A tryptophan on an arginine-rich helix marks the binding site of this target, a glycosyltransferase 2-like domain-containing protein from Candidatus Aminicenantes bacterium. The binder is a 69-residue minibinder. All structures and outcomes here are computed rather than measured, and real binding may differ.

Target sequence: MGENSPILGERMETNGSAIGICVITFKRSKRLIKMLSKIKEKTLYENYKVYIIIDHEEDQETLKEIEKSGIAETLSIEKIEMFPSSAECVKATNRSYSIGDEPFFAWISDDMEVEKGWLQEAMKCMQTFPDREGLIVFQDGIQNGRNACAGLISRNYIKTKLKGIFQNEIYKHFCADSELFRRCKLIDCVKYCPTSVVWHNHPSAKGKRKSENDTVYTQSLPLWRRDRAIFRKRREEGFK

Starting binder, the first lead: MKYIPTEQFVPVYYSRFYEVARDEDGDFYVEFDSGRKYRLSSSVKVFTKNGELFVEVDEAEMEEILAAE

Predicted complex (target, then binder):
Amino acid sequence: MGENSPILGERMETNGSAIGICVITFKRSKRLIKMLSKIKEKTLYENYKVYIIIDHEEDQETLKEIEKSGIAETLSIEKIEMFPSSAECVKATNRSYSIGDEPFFAWISDDMEVEKGWLQEAMKCMQTFPDREGLIVFQDGIQNGRNACAGLISRNYIKTKLKGIFQNEIYKHFCADSELFRRCKLIDCVKYCPTSVVWHNHPSAKGKRKSENDTVYTQSLPLWRRDRAIFRKRREEGFK
Amino acid sequence: MKYIPTEQFVPVYYSRFYEVARDEDGDFYVEFDSGRKYRLSSSVKVFTKNGELFVEVDEAEMEEILAAE
Repeated sequence: MGENSPILGERMETNGSAIGICVITFKRSKRLIKMLSKIKEKTLYENYKVYIIIDHEEDQETLKEIEKSGIAETLSIEKIEMFPSSAECVKATNRSYSIGDEPFFAWISDDMEVEKGWLQEAMKCMQTFPDREGLIVFQDGIQNGRNACAGLISRNYIKTKLKGIFQNEIYKHFCADSELFRRCKLIDCVKYCPTSVVWHNHPSAKGKRKSENDTVYTQSLPLWRRDRAIFRKRREEGFK
Repeated sequence: MKYIPTEQFVPVYYSRFYEVARDEDGDFYVEFDSGRKYRLSSSVKVFTKNGELFVEVDEAEMEEILAAE
């Protein structure tokens, strides 16, 4: 009887579901602390918990900087987990699916920056799916909805529609996000939410892109070729 | 088959790699993750860096590629 208005009931359900915010990081403690502070400042959605996934336990400095910063006194960090022997990007990201049990989770990297209302807007977009679950893609300043380097997704959707596979660990570094996006696209369960802003390439960071592109390309090309060949084969098989 | 970064005039596309292939007639195509192909203009600039071929496209063609995806 506290919900006397149908309008209030609809909006309360949008804000009621628990969300895990899963942050993947490795040896970027200053970026991580800044990003966590932005999560605290900019996240209007109330029912969330933060999970921090550190790519390899050798990164003890990041753990110490989290403790030193005092951010855990103001931000609900449910768990900090470190991988004991592997520093593979895809496995660390994939842990977002299994590290918690909230109905929904967002996965984001330590080099991203959330804007005011990002999570509330993404949850509003989530409710526009016929079954109210799927993959929501942020405005990241780069892909504009063409791929999901980060996003918000339902755990039940992964379990029931994606055969329990979030990030396919057949990939080592690249293309796991592209495969996820393709798998969701094939069943029409991807929506771009341009009002949910999570910058991957903040506009104010312009000016070094061409030099940085050359370096990333040169150092990552062998991994790209390997993973891309796997992606093409998976696509020929229909991503089954 | 070769892939080519396409970020000449849009610095916010730093982390996006488009795979480019060349056919027997010398035409260049962008292959999207969907498997669809987009034919690049015959006027694209080609250069080599670190043993790999690159194709540089202008802003107008980049917008066409993005719209075609």

## Variant 1

How would binding shift with Y3F, S15L and E31N? It would likely weaken greatly, and no reliable pose emerges. Binder Y3 has no steady contact and S15 only grazes target H200, but E31 forms a salt bridge with target R235. Losing that charge is a plausible cause, though the mutations are not separated.

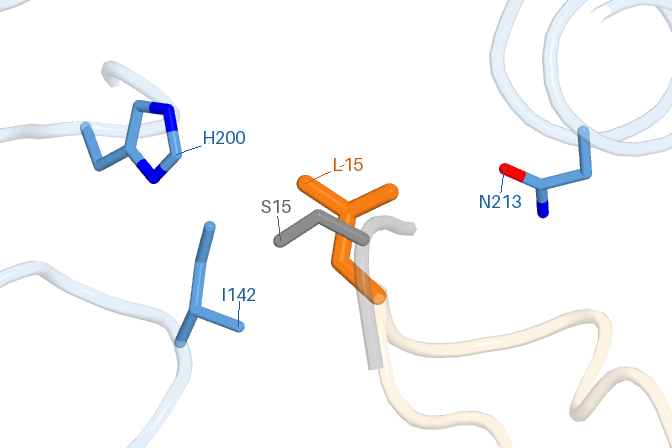
S15L overlaid on the earlier pose, with the old side chain gray, the new one orange, and target I142, H200 and N213 blue. These views use one predicted model apiece and draw its polar contacts as dashes; the discussion ignores those that don't recur across predictions.

## Variant 2

Does E52K leave binding unchanged? No, predicted binding falls sharply. Binder E52 rests against target L221 and pairs with R225. Lysine presumably turns that attraction into repulsion, and the binder can no longer be placed confidently.

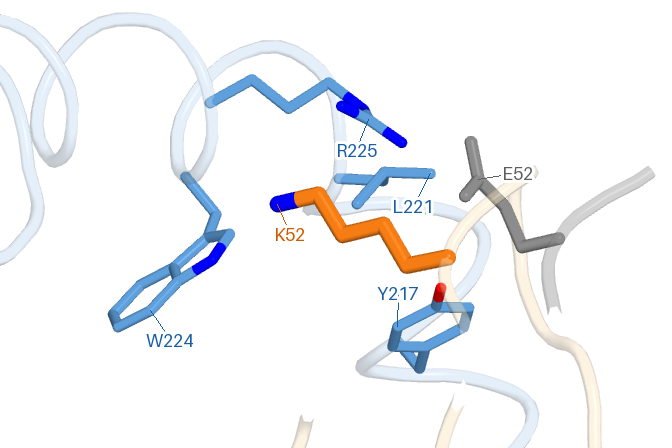
E52K overlaid on the earlier pose, beside target L221, W224 and R225.

## Variant 3

Should P5L be avoided? No, it boosts predicted binding and gives the new lead. Neither proline nor leucine at this first-strand position steadily touches the target. However, the pose shifts and binder I4 meets target L221, so the benefit seems indirect, perhaps from lifting proline's backbone constraint.

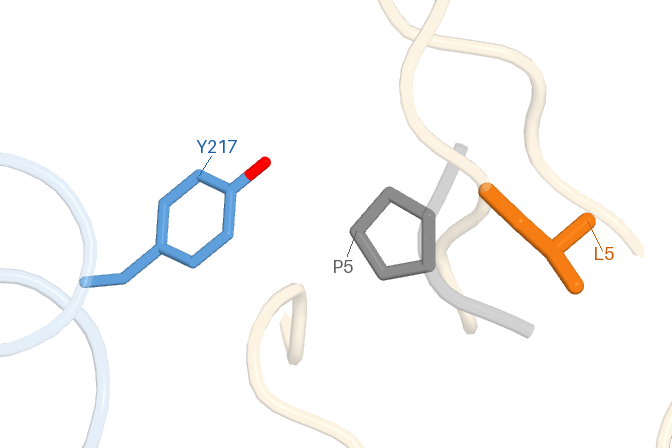
P5L, shown with target Y217.

## Variant 4

Is it correct to say that E19L outperforms the current lead? No, it is predicted to underperform. Binder E19, in a loop, lies against target W224 and R232 and forms a salt bridge with the latter. Leucine still touches R232 but loses the bridge and the tryptophan contact. New bonds from binder E31 to target R228 apparently do not compensate.

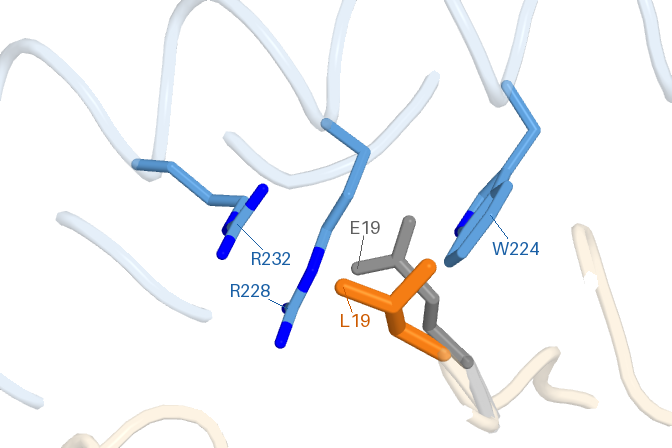
E19L, shown with target W224, R228 and R232.

## Variant 5

Does E19A at least match the current lead? No, its predicted binding falls short. Alanine keeps target W224 but gives up R232. The pose shifts, with binder E31 gaining a backbone hydrogen bond to target R228 and binder I4 leaving target L221. Both neutral replacements suggest that negative charge matters at position 19.

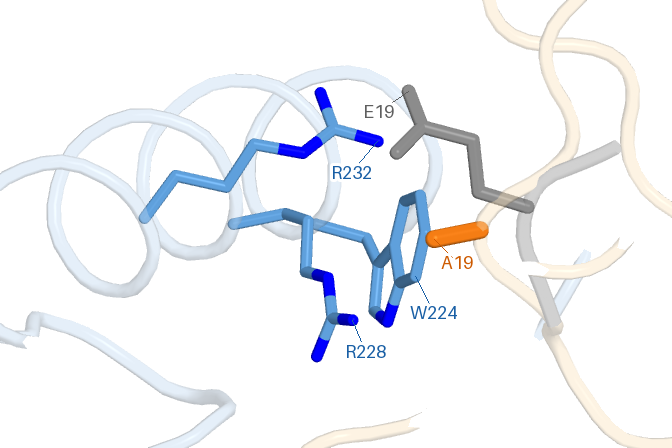
E19A, shown with target W224, R228 and R232.

## Variant 6

What happens to binding with F32Q, D33R and E69R? It probably weakens severely, with no dependable pose. In the lead, the backbone of binder F32 bonds to target R235, while binder D33 and E69 pair with target R228 and R146, respectively. Arginines facing arginines would likely repel, although no single mutation can be blamed.

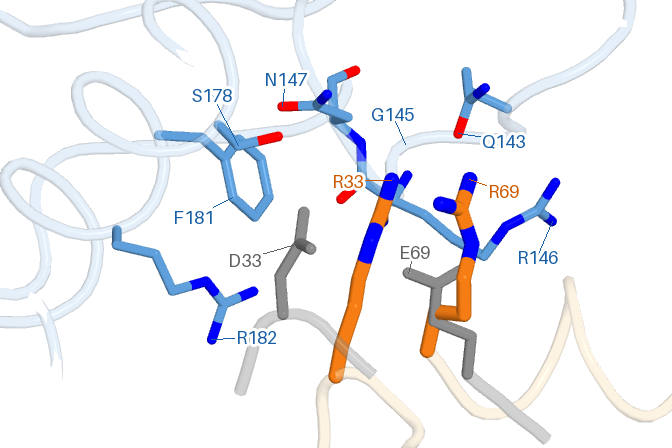
D33R and E69R overlaid on the earlier pose, with target R146, S178 and R182.

## Variant 7

Does binding stay the same with F17L? Yes, it is predicted to be about the same, and the lead keeps F17. This third-strand ring nestles among target F174, Y217, S220, L221 and W224. Leucine retains only Y217 and W224, while binder S15 gains a hydrogen bond to target Q143 and binder R16 reaches target N147. These gains may offset the smaller hydrophobic surface.

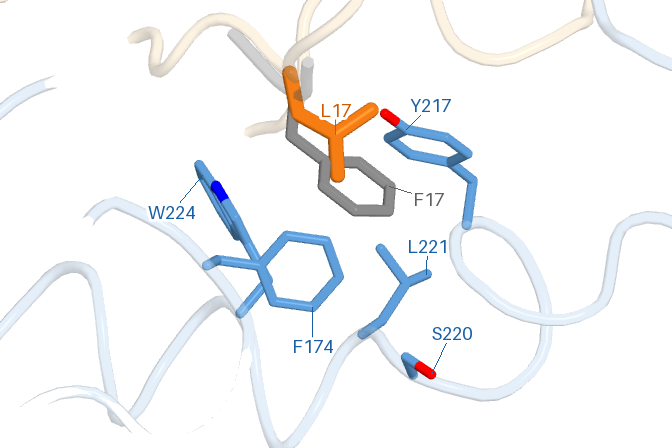
F17L, shown with target F174, Y217, S220, L221 and W224.

## Variant 8

Should the combination of Q8S, R16I and F54I be avoided? Yes, predicted binding drops, and the pose becomes uncertain. Binder Q8 and F54 merely brush the target, whereas R16 lies against target Q143 and hydrogen-bonds to it. Isoleucine's side chain cannot make that bond, which may contribute to the loss.

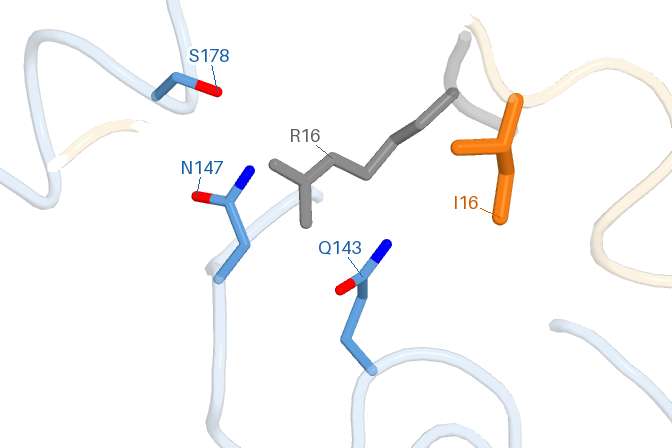
R16I, shown with target Q143, N147 and S178.

## Variant 9

Does D33M outperform the current lead? No, it is predicted to bind far worse, with no trustworthy pose. Binder D33, in a loop, hydrogen-bonds to target S178, pairs with R228, touches F231 and makes a backbone bond to R235. Methionine offers hydrophobic bulk but no carboxylate, so the result suggests that this polar network anchors the binder.

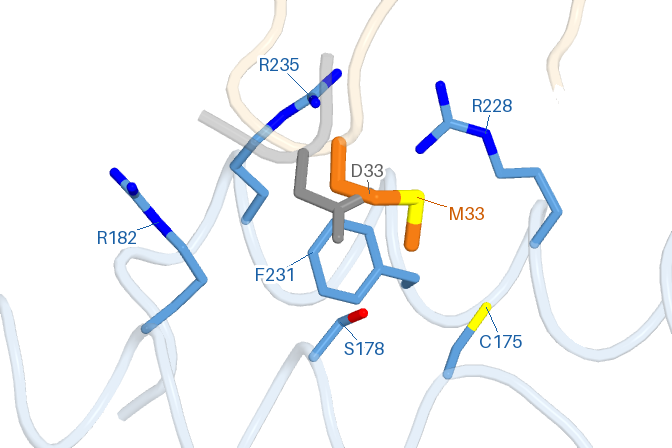
D33M, shown with target S178, R228, F231 and R235.

## Variant 10

I need a binder at least as good as the current lead; does P11I clear that bar? Yes, it surpasses it in prediction and is carried forward. Neither residue at this second-strand position holds a steady contact, but the pose moves. Binder Q8 gains hydrogen bonds to target R225, and binder V10 replaces I4 against target L221. The binder also loses K49's salt bridge to target D214 and L66's backbone bond to target R146. Removing proline may let the strand settle more favorably.

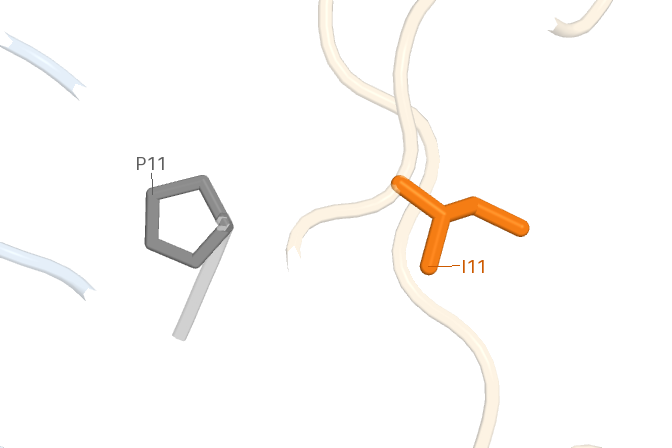
P11I, with the old binder overlaid on the new pose and no target residue close enough to draw.

## Variant 11

How would binding respond to Q8D? It would likely weaken. In this binder loop, aspartate keeps the backbone bond to target R225 but loses glutamine's side-chain hydrogen bond, although binder L66 regains its bond to target R146. Aspartate may be too short to exploit its complementary charge.

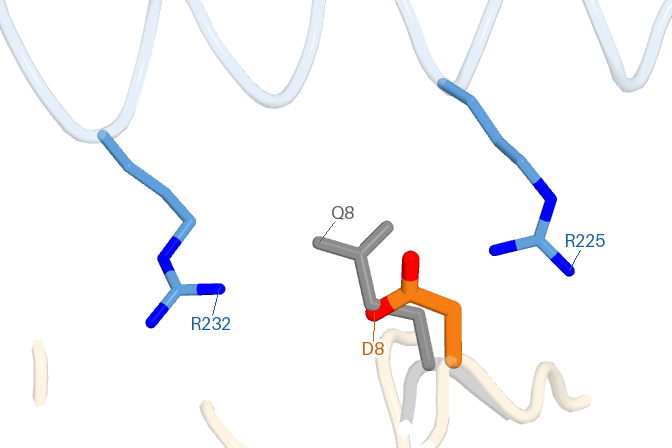
Q8D, shown with target R225 and R232.

## Variant 12

Do F17L, F32V and S34G leave binding unchanged? No, predicted binding plunges, and no convincing pose remains. In the lead, binder F17 sits in the target's aromatic patch, F32 bonds through its backbone to target R235, and S34 skims target R182 and R235. F17L alone is neutral in an earlier lead, so the mutations flanking binder D33, or the combination, may be responsible.

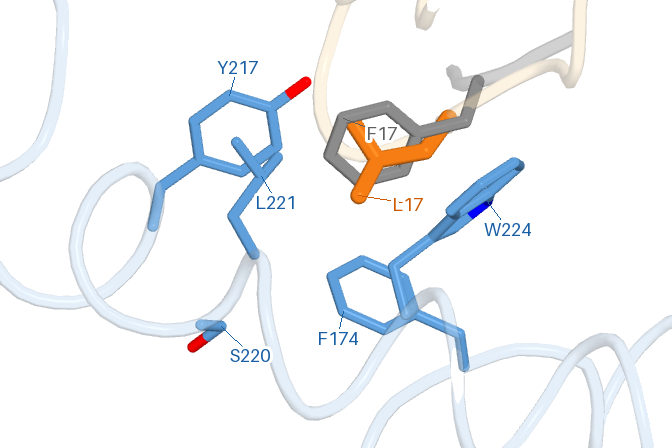
F17L, shown with target F174, Y217, L221 and W224.

## Variant 13

Should Y14Q, F17I and G35A together be avoided? Yes, modelled binding drops steeply, leaving the pose unresolved. Beforehand, binder Y14 contacts target I142 and K210, F17 fills the aromatic patch, and G35 grazes target R235. Isoleucine may fit the patch poorly, or alanine may strain the backbone near binder D33, but neither is tested alone.

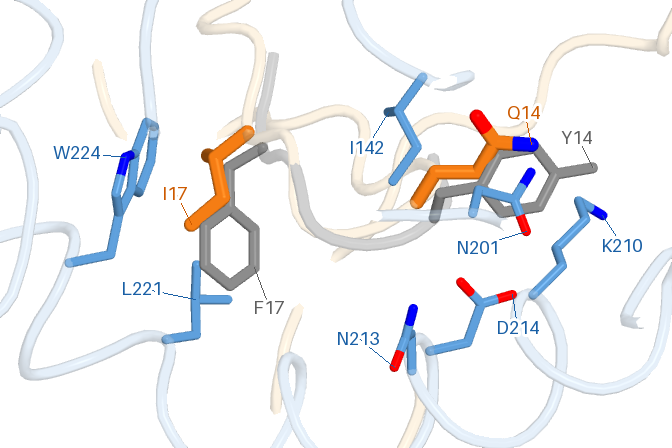
F17I and Y14Q overlaid on the earlier pose, with target I142, K210, L221 and W224.

## Variant 14

Is it fair to say that S15G beats the current lead? No, predicted binding is on par, so serine stays. This binder loop residue only brushes target H200 and Y217, apparently leaving little to lose. Glycine still skims Y217, and binder R16 gains contact with target N147.

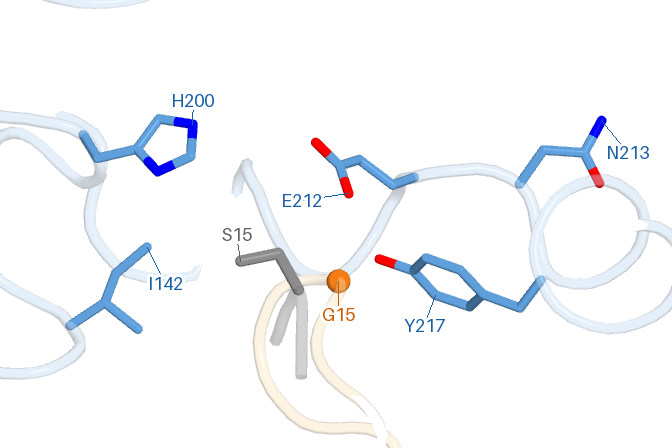
S15G, shown with target I142, H200 and Y217.

## Variant 15

Does a variant with Y14Q, E19D and F32L measure up to the current lead? Yes, it is predicted to surpass it and becomes the lead. Binder Q14 keeps target I142 but releases K210. Binder D19 retains target W224 and the R232 salt bridge while losing one to R228, and binder L32 preserves the backbone bond to target R235.

Elsewhere, binder S15 gains a hydrogen bond to target Y217, binder R16 trades its hydrogen bond to target Q143 for a salt bridge with D177, and binder E69 leaves target R146. This rearrangement may explain the gain, but no one mutation can take the credit.

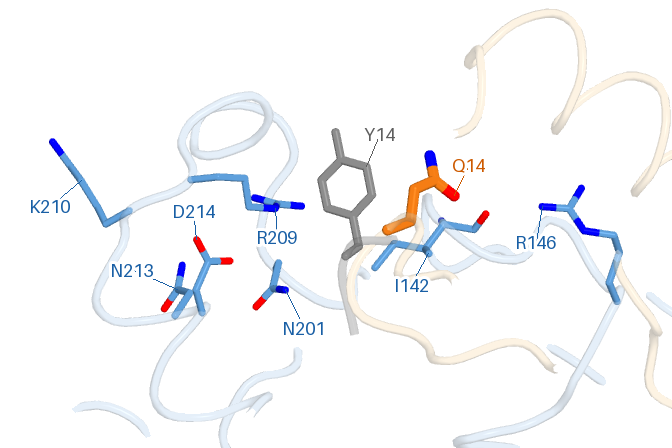
Y14Q, shown with target I142, R146 and K210.

## The best design

The best design carries P5L, P11I, Y14Q, E19D and F32L. It is predicted to bind far better than the start, with a confidently modelled interface.

Final sequence: MKYILTEQFVIVYQSRFYDVARDEDGDFYVELDSGRKYRLSSSVKVFTKNGELFVEVDEAEMEEILAAE

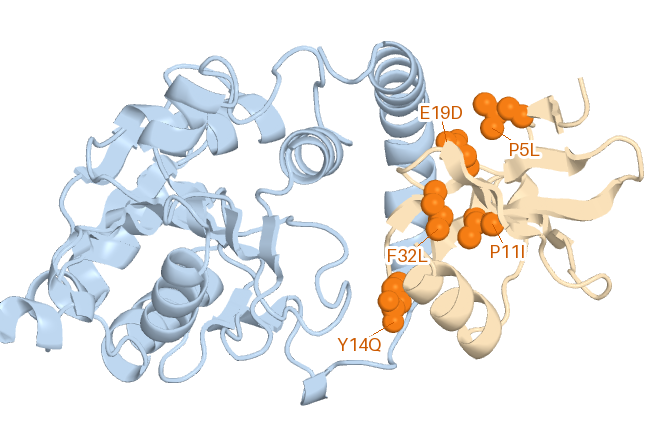
The final complex, with the target pale blue, the binder pale orange, and side chains that differ from the start as orange spheres.

## What this target wants

The predictions favor a hydrophobic center bordered by acids. Binder F17 meets target F174, Y217, L221 and W224, supported by binder V10 and V12, and leucine is tolerated at 17 as a lone mutation. Acidic side chains at binder positions 19, 31, 33 and 52 pair with target R232, R235, R228 and R225, respectively. Single mutations support this most strongly at 33 and 52, then at 19, where either aspartate or glutamate serves.

Binder R16 supplies a positive charge for target D177, and position 32 bonds through its backbone with either phenylalanine or leucine. The predictions also prefer leucine at 5 and isoleucine at 11 over proline, although neither steadily touches the target. They argue against neutralizing or reversing the key acids, shortening Q8 to aspartate and, less certainly, altering the residues just after D33.